# Fitting a nanobody to the charged face of a PaaI family thioesterase

This site poses a problem of mixed chemistry. Arginines and glutamates lie among aromatic and aliphatic side chains on a β-sheet and its adjoining loops, so a binder has to cover nonpolar patches while accommodating charges of both signs. The target is a PaaI family thioesterase from a Syntrophomonadaceae bacterium, and the binder is a nanobody. All structures here are models, and every effect on binding is a prediction drawn from them.

Target sequence: MSEIENRGLEEELFNVLVEHNLQAPFYNMLGLKPTGLGKGWARYSLTLNRQHCNAQGIPHGGVIATMADTAMGNALGTMGIRPLTAELTLHLINSPQVGAQVVVEAEVVSTGSRLGFTKAIVTCEGRIVATAQGCFVNAGPVGP

Starting nanobody: EVQLVESGGGLVQAGGSLRLSCVASGITYGLLDAAWYRQPPGNERDWVATISLLKEHYADSVKGRFTVSRDNAKNTLYLQMNSLEPEDTATYYCWDFDRKIWGQGTLVTVSS

Co-folded model of the target and the binder:
């Protein structure tokens, strides 16, 4: 219940976004969990396990990309915008270890009637795992 | 043993200022996503302010009067409280989102 912090959103919008996140099949498959939502901002966590790894036992960069995409899209969601990913740029800097909790923060940089622009930073135990930026189509208002 | 210890609370007249500190000990990396909450007498704990890597957030009731900050070299979270009102009377707690721990609290009393 109190694991997802509301950092100043109207309660109705917060509840809609939480419900969408709890019902998201891909987030559930990965174990990707929202931990905070604020206006123009979102934070997620994921504890890495062997199911997140490539054949060599190294955490897959695609998991990190999914964390960034999710957080950036939901940061736009906190602005009332339903986002569709148009572009995602990811720089993978340090590989996190299996068993570690990885955290992503995202914030909205700019929004317009057609597009939203975001950035994200992914960390693990204080070290930078990745940086990202994204461009999203504004597909209309967030709704139930 | 990771511990958060708040200090700086006390009695202040309305319109006054206080600076709260929350010192983290036993940590291997700094307070990256941390918050201040407050619990008014006989009420539930309310969110006040959060500082993360990218952004600071404030409850509407404290916007413009309170400023959250941190000093990573000292593993310390701060809350600067200006223009205090009697409604700000509460026990103030710090919270670490990564480690999911609370401090013990520091009491702030604002008299009219």
């Amino acid at each position: 219940m109190s694991e997802i912090e509301n950092r100043g959103l109207e309660e109705e919008l917060f509840n809609v976004l939480v419900e969408h996140n709890l019902q998201a099949p891909f987030y559930n498959m990965l174990g990707l969990k929202p931990t905070g939502l604020g206006k123009g901002w979102a934070r997620y966590s994921l504890t890495l396990n062997r199911q997140h790894c490539n054949a060599q036992g190294i955490p897959h960069g695609g998991v990190i990309a999914t964390m960034a995409d999710t957080a950036m899209g939901n940061a736009l969601g906190t602005m009332g915008i339903r986002p569709l990913t148009a572009e995602l740029t990811l720089h993978l800097i340090n590989s996190p270890q299996v068993g570690a909790q990885v955290v992503v923060e995202a914030e909205v940089v700019s929004t317009g009637s057609r597009l939203g622009f975001t950035k994200a930073i992914v960390t693990c135990e204080g070290r930078i795992v990745a940086t990202a930026q994204g461009c999203f189509v504004n597909a209309g208002p967030v709704g139930p | 043993e990771v511990q958060l210890v708040e200090s700086g609370g006390g009695l202040v007249q309305a319109g006054g200022s206080l600076r709260l500190s929350c010192v983290a000990s036993g940590i291997t990396y700094g307070l990256l996503d941390a918050a201040w909450y407050r619990q008014p007498p006989g009420n539930e704990r309310d969110w006040v302010a959060t500082i993360s890597l990218l952004k600071e957030h404030y409850a509407d009731s404290v916007k413009g009067r309170f400023t959250v900050s941190r000093d990573n070299a000292k593993n310390t979270l701060y809350l600067q409280m200006n223009s205090l009102e009697p409604e700000d009377t509460a026990t103030y707690y710090c919270w670490d989102f990564d480690r999911k721990i609370w401090g013990q609290g520091t009491l702030v009393t604002v008299s009219s």

Numbering runs sequentially along each chain rather than following an antibody scheme. In the starting model, the nanobody's CDR2 lies against the target's W41 and E105, its D33 pairs with target R7 and R43, and its CDR3 also reaches R43. Each variant is built on and compared with the baseline, the best design so far.

## 1. D98→Y

D98→Y, in CDR3, is predicted to strengthen binding. The aspartate forms a salt bridge with the target's R43, whereas tyrosine rests on target V103 and hydrogen-bonds to T123. Covering a nonpolar side chain while keeping a polar tip plausibly outweighs the lost ion pair, even though binder D33, Y37 and S52 each give up an interaction. This variant becomes the baseline.

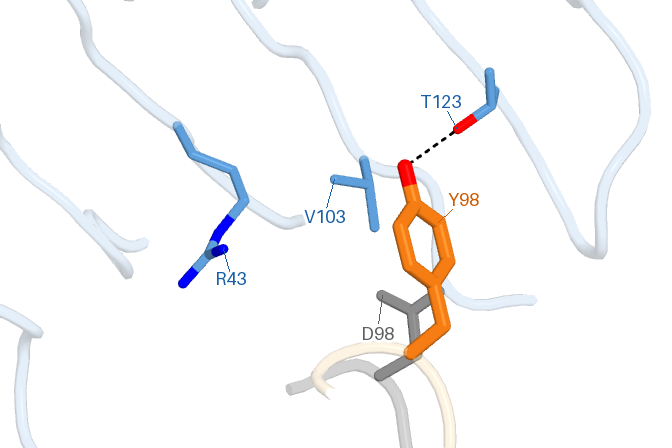
D98→Y beside target R43, V103 and T123, with the old side chain gray, the new one orange and target residues blue. Only one of the repeated predictions is pictured each time, with dashes for its possible hydrogen bonds; the text goes by what most predictions agree on, which may be fewer bonds.

## 2. S52→Y + F97→H

Predicted binding is weaker with S52→Y in CDR2 + F97→H in CDR3. Originally the serine hydrogen-bonds to target E105, and the phenylalanine covers T35, R43 and V103. The nanobody now docks differently, with Y52 against target G80, I81 and R82, and H97 against R82. Either substitution could be responsible, and neither is kept.

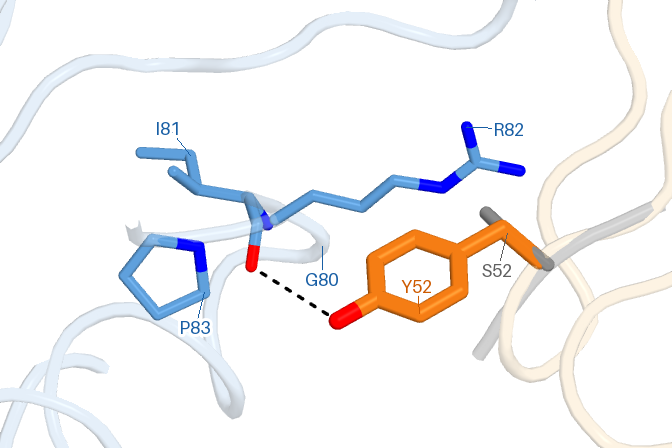
S52→Y near target G80, I81, R82 and P83, with the old binder superposed on the new pose.

## 3. F97→L

The calculation strongly disfavors F97→L in CDR3. The baseline's ring spans target T35, R43 and V103, but with leucine no reliable complex emerges. Hydrophobicity alone seems insufficient, perhaps because a flat aromatic face suits the arginine better than a branched chain does.

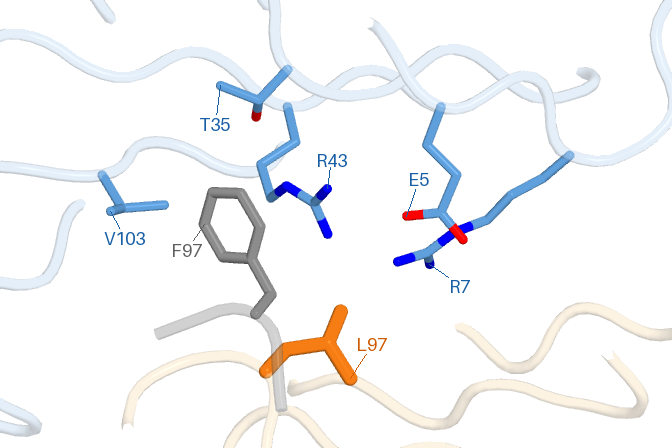
F97→L with target E5, R7, T35, R43 and V103.

## 4. T50→K

With T50→K in CDR2, predicted affinity decreases. Threonine sits against the target's R7. Lysine keeps that contact and adds a salt bridge to target E5, but brings its positive charge close to the arginine. Binder S52 regains a hydrogen bond to target W41, while binder W47, W95 and F97 lose touch with R7, E5 and T35, respectively. Repulsion and these losses probably cost more than the ion pair returns.

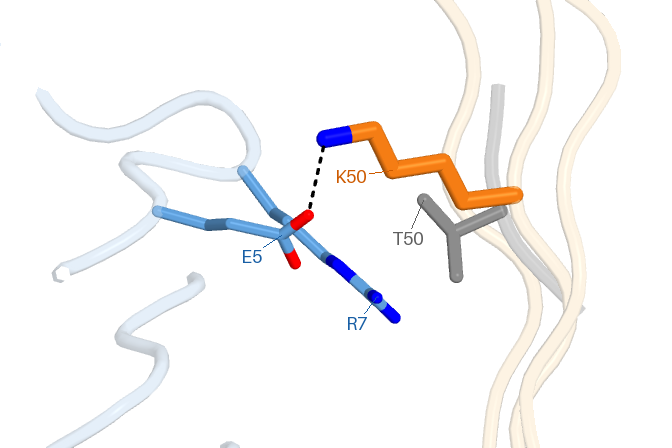
T50→K with target E5 and R7.

## 5. Y29→R + L54→M

Combining Y29→R in CDR1 with L54→M in CDR2 is predicted to weaken binding. Where tyrosine lies over target E125 and G126, arginine touches G126 and hydrogen-bonds to the E125 backbone, and binder L32 also meets G126. Methionine keeps leucine's contacts with target E105, A106, E107 and I121 and reaches K119, but the backbone hydrogen bond to E105 disappears. That loss may matter, although the two substitutions cannot be separated.

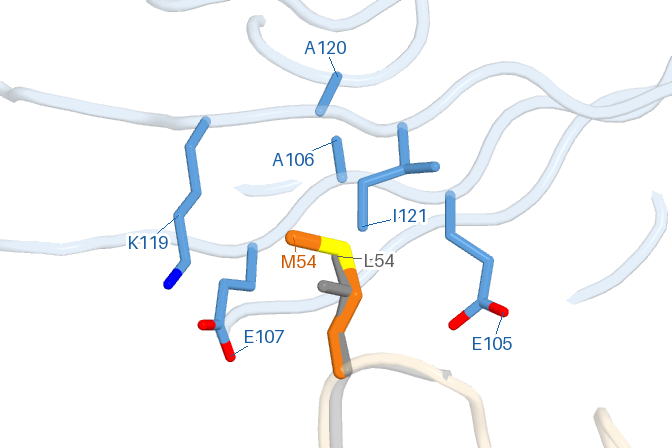
L54→M among target E105, A106, E107, K119, A120 and I121.

## 6. L54→H

L54→H, in CDR2, is predicted to be very harmful. Leucine fits against target E105, A106, E107 and I121 while its backbone bonds to E105. With histidine the model cannot place the nanobody with confidence, suggesting that a rigid, polar ring suits this spot poorly.

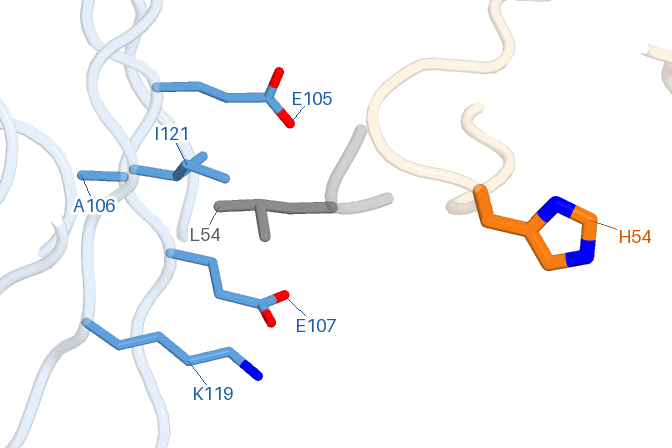
L54→H superposed on the earlier pose, with target E105, A106, E107, K119 and I121.

## 7. F97→Y

F97→Y in CDR3 leaves predicted binding essentially unchanged. Tyrosine preserves the ring's contacts with target T35, R43 and V103 and adds a hydrogen bond to T35. The new bond may only repay the cost of taking the hydroxyl out of water. The baseline keeps phenylalanine.

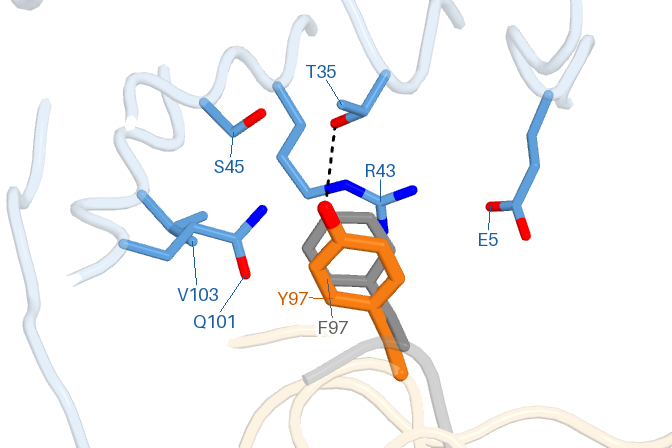
F97→Y with target E5, T35, R43, S45, Q101 and V103.

## 8. L53→Y

The CDR2 substitution L53→Y is predicted to be harmless, with no clear gain. Both residues lean on the target's I121 and make a backbone hydrogen bond to E105. The larger ring finds no additional partner, which may explain the tie, and leucine stays.

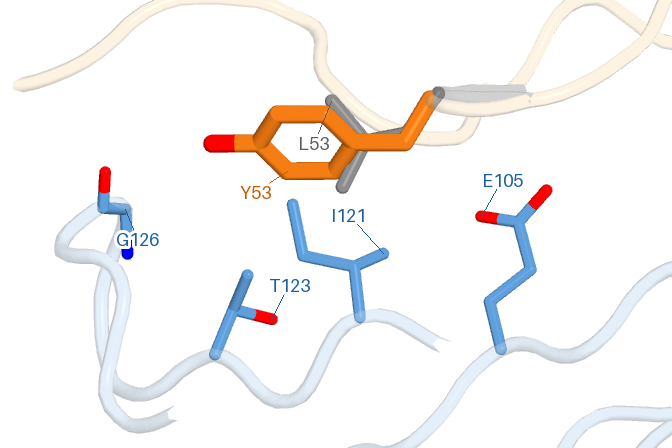
L53→Y with target E105, I121, T123 and G126.

## 9. L54→Y

Predicted affinity decreases sharply with L54→Y in CDR2. No credible docking remains to replace leucine's fit against target E105, A106, E107 and I121. Together with the histidine result, this suggests that position 54 accommodates rings poorly, even though its neighbor accepts one.

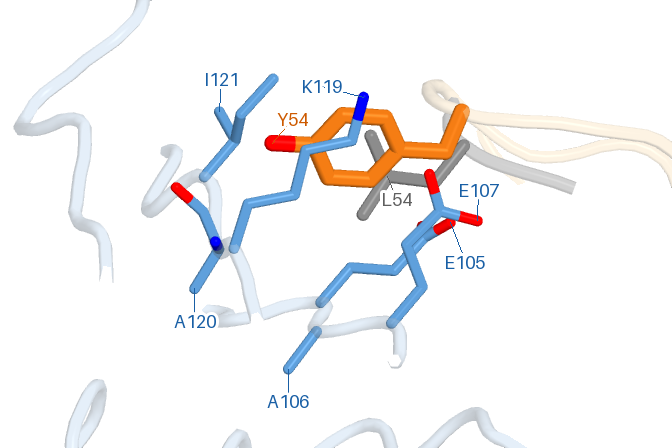
L54→Y with target E105, A106, E107, K119, A120 and I121.

## 10. F97→V

F97→V in CDR3 is predicted to weaken binding greatly. The model settles on no dependable pose, and valine is probably too short to bridge target T35, R43 and V103 as phenylalanine does. As with leucine, an aliphatic side chain is a poor stand-in for the ring.

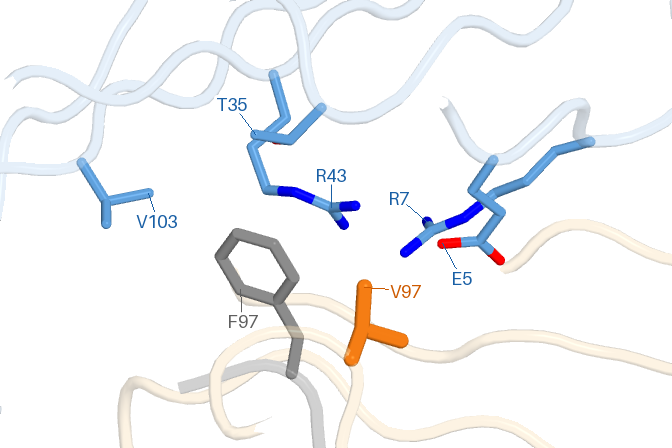
F97→V with target E5, R7, T35, R43 and V103.

## 11. D33→R + S52→Y

The pair D33→R in CDR1 + S52→Y in CDR2 is strongly disfavored by the calculation. In the baseline, D33 forms salt bridges with target R7 and R43, despite lying near E105, and S52 hydrogen-bonds to E105. The variant has no trustworthy pose. Charge reversal and added bulk are both plausible causes.

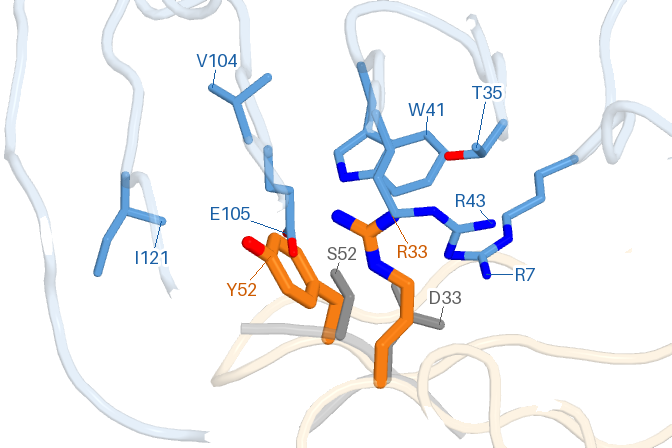
D33→R + S52→Y superposed on the earlier pose, with target R7, T35, W41, R43, V104, E105 and I121.

## 12. D33→K

Predicted binding is far weaker with D33→K alone. This CDR1 substitution replaces the acidic partner of target R7 and R43 with another positive charge, and no convincing complex forms. Although target E105 is nearby and could in principle welcome a lysine, the arginines appear to dominate this position.

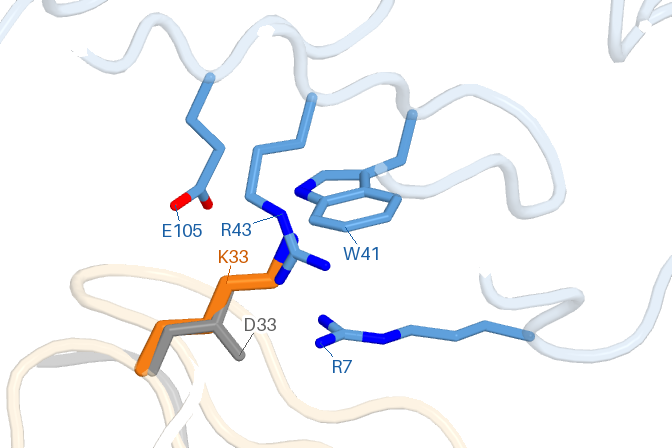
D33→K superposed on the earlier pose, with target R7, W41, R43 and E105.

## 13. K55→R

K55→R in CDR2 makes little difference to predicted affinity. Arginine lies on the target's W41 as lysine does, and adds a salt bridge to E107 and hydrogen bonds to the backbone of K39 and G40. The contacts do not explain why these additions bring no gain. Lysine is retained.

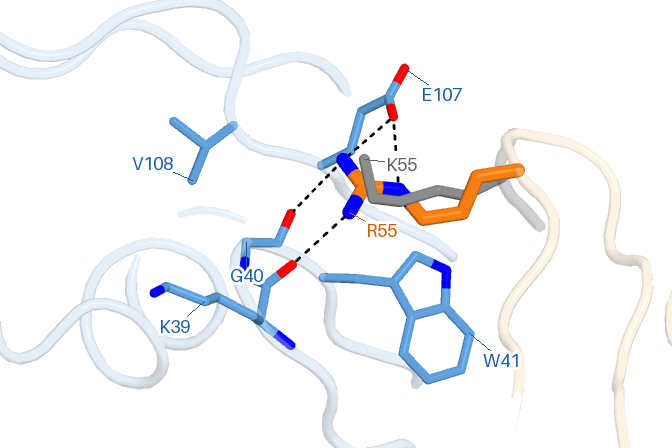
K55→R with target K39, G40, W41, E107 and V108.

## 14. Y29→F + F97→W

Predicted affinity increases with Y29→F in CDR1 + F97→W in CDR3. The partners stay the same: F29 covers target E125 and G126, and W97 covers T35, R43 and V103. The broader indole may fit its patch more fully, or removing the hydroxyl at 29 may ease burial, but neither substitution is tested alone. Both enter the baseline.

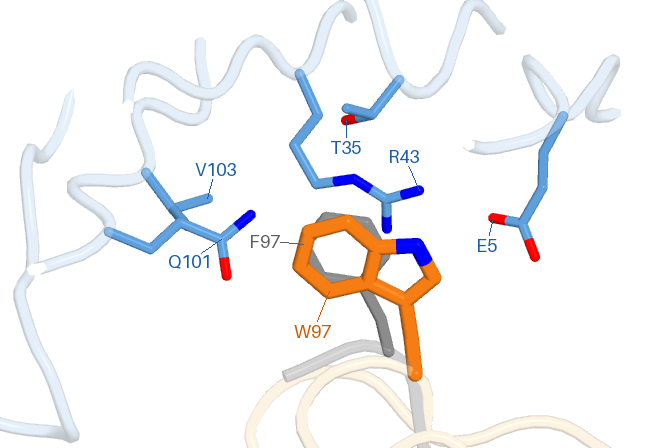
F97→W with target E5, T35, R43, Q101 and V103.

## 15. D33→Q + W97→F

Together, D33→Q in CDR1 + W97→F in CDR3 are predicted to be severely harmful. The baseline's aspartate sits near target E5 and E105 but pairs with R7 and R43, while its tryptophan covers T35, R43 and V103. The variant cannot be docked reliably. Since earlier baselines accommodate F97, suspicion falls on the loss of the negative charge, though this variant does not isolate it.

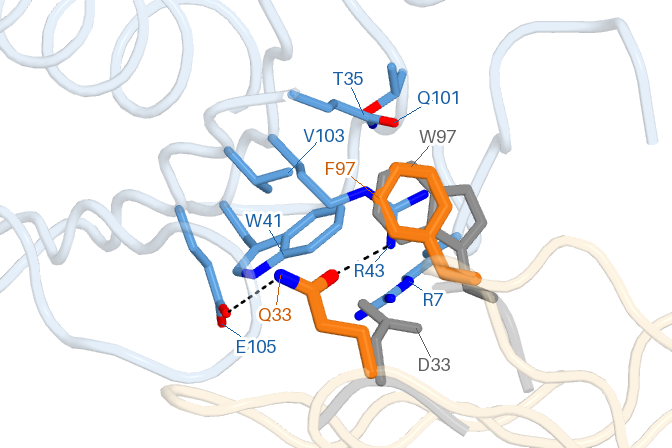
D33→Q + W97→F with target R7, T35, W41, R43, Q101, V103 and E105.

## 16. L53→K

L53→K in CDR2 makes predicted binding much weaker. Lysine lies against target I121 and T123, but leucine's backbone hydrogen bond to E105 is gone. Binder K55 also leaves target W41, and binder D33 moves away from target E5. Given that tyrosine is tolerated here, the likely problem is a charge on a largely nonpolar patch, which may unseat the loop.

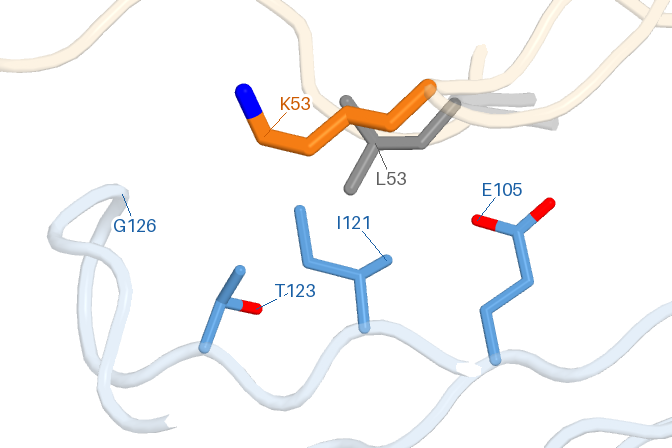
L53→K with target E105, I121, T123 and G126.

## 17. H57→L

The calculation favors H57→L in CDR2. Like histidine, leucine touches the target's R7 and W41, and it may be easier to bury against the indole and the arginine's aliphatic stem. R7 also changes partners, losing its salt bridge with binder D33 and its packing against T50, while gaining hydrogen bonds to T50 and framework Y37. Binder L53 regains contact with target I121. Any of these shifts could contribute, and the substitution is kept.

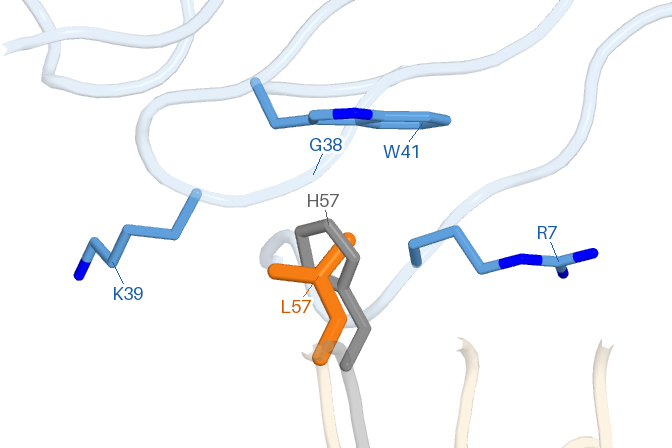
H57→L with target R7, G38, K39 and W41.

## What this target wants from a binder

The best design carries Y29→F + H57→L + F97→W + D98→Y. Its interface is modeled with confidence, and its predicted binding is far stronger than that of the starting nanobody.

Final nanobody: EVQLVESGGGLVQAGGSLRLSCVASGITFGLLDAAWYRQPPGNERDWVATISLLKELYADSVKGRFTVSRDNAKNTLYLQMNSLEPEDTATYYCWDWYRKIWGQGTLVTVSS

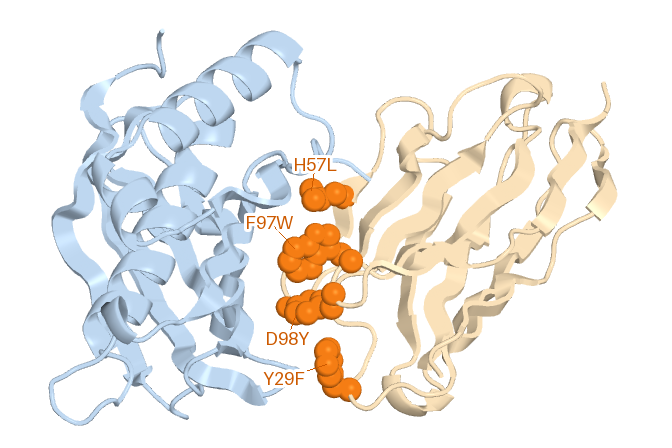
The whole final complex, with the target pale blue, the binder pale orange and side chains that differ from the start as orange spheres.

The predictions favor an aromatic CDR3, with a large ring at 97 over target T35, R43 and V103, and tyrosine at 98 reaching V103 and T123. In CDR1 they favor aspartate at 33, paired with target R43, while phenylalanine at 29 sits comfortably over target E125 and G126.

In CDR2, the preferred arrangement keeps the backbone of 53 and 54 bonded to target E105. That goes with leucine or tyrosine at 53, leucine at 54, and a small serine at 52 that also bonds to E105. Leucine at 57 and lysine or arginine at 55 cover target W41, while binder Y37, W47 and T50 hold target R7.

The calculations argue against positive charge at binder positions 33, 50 and 53, rings at 54, and aliphatic side chains at 97. Extra hydrogen bonds and salt bridges do not reliably improve predicted binding here. The favored designs instead cover the nonpolar patches while keeping the aspartate and the CDR2 backbone bonds in place.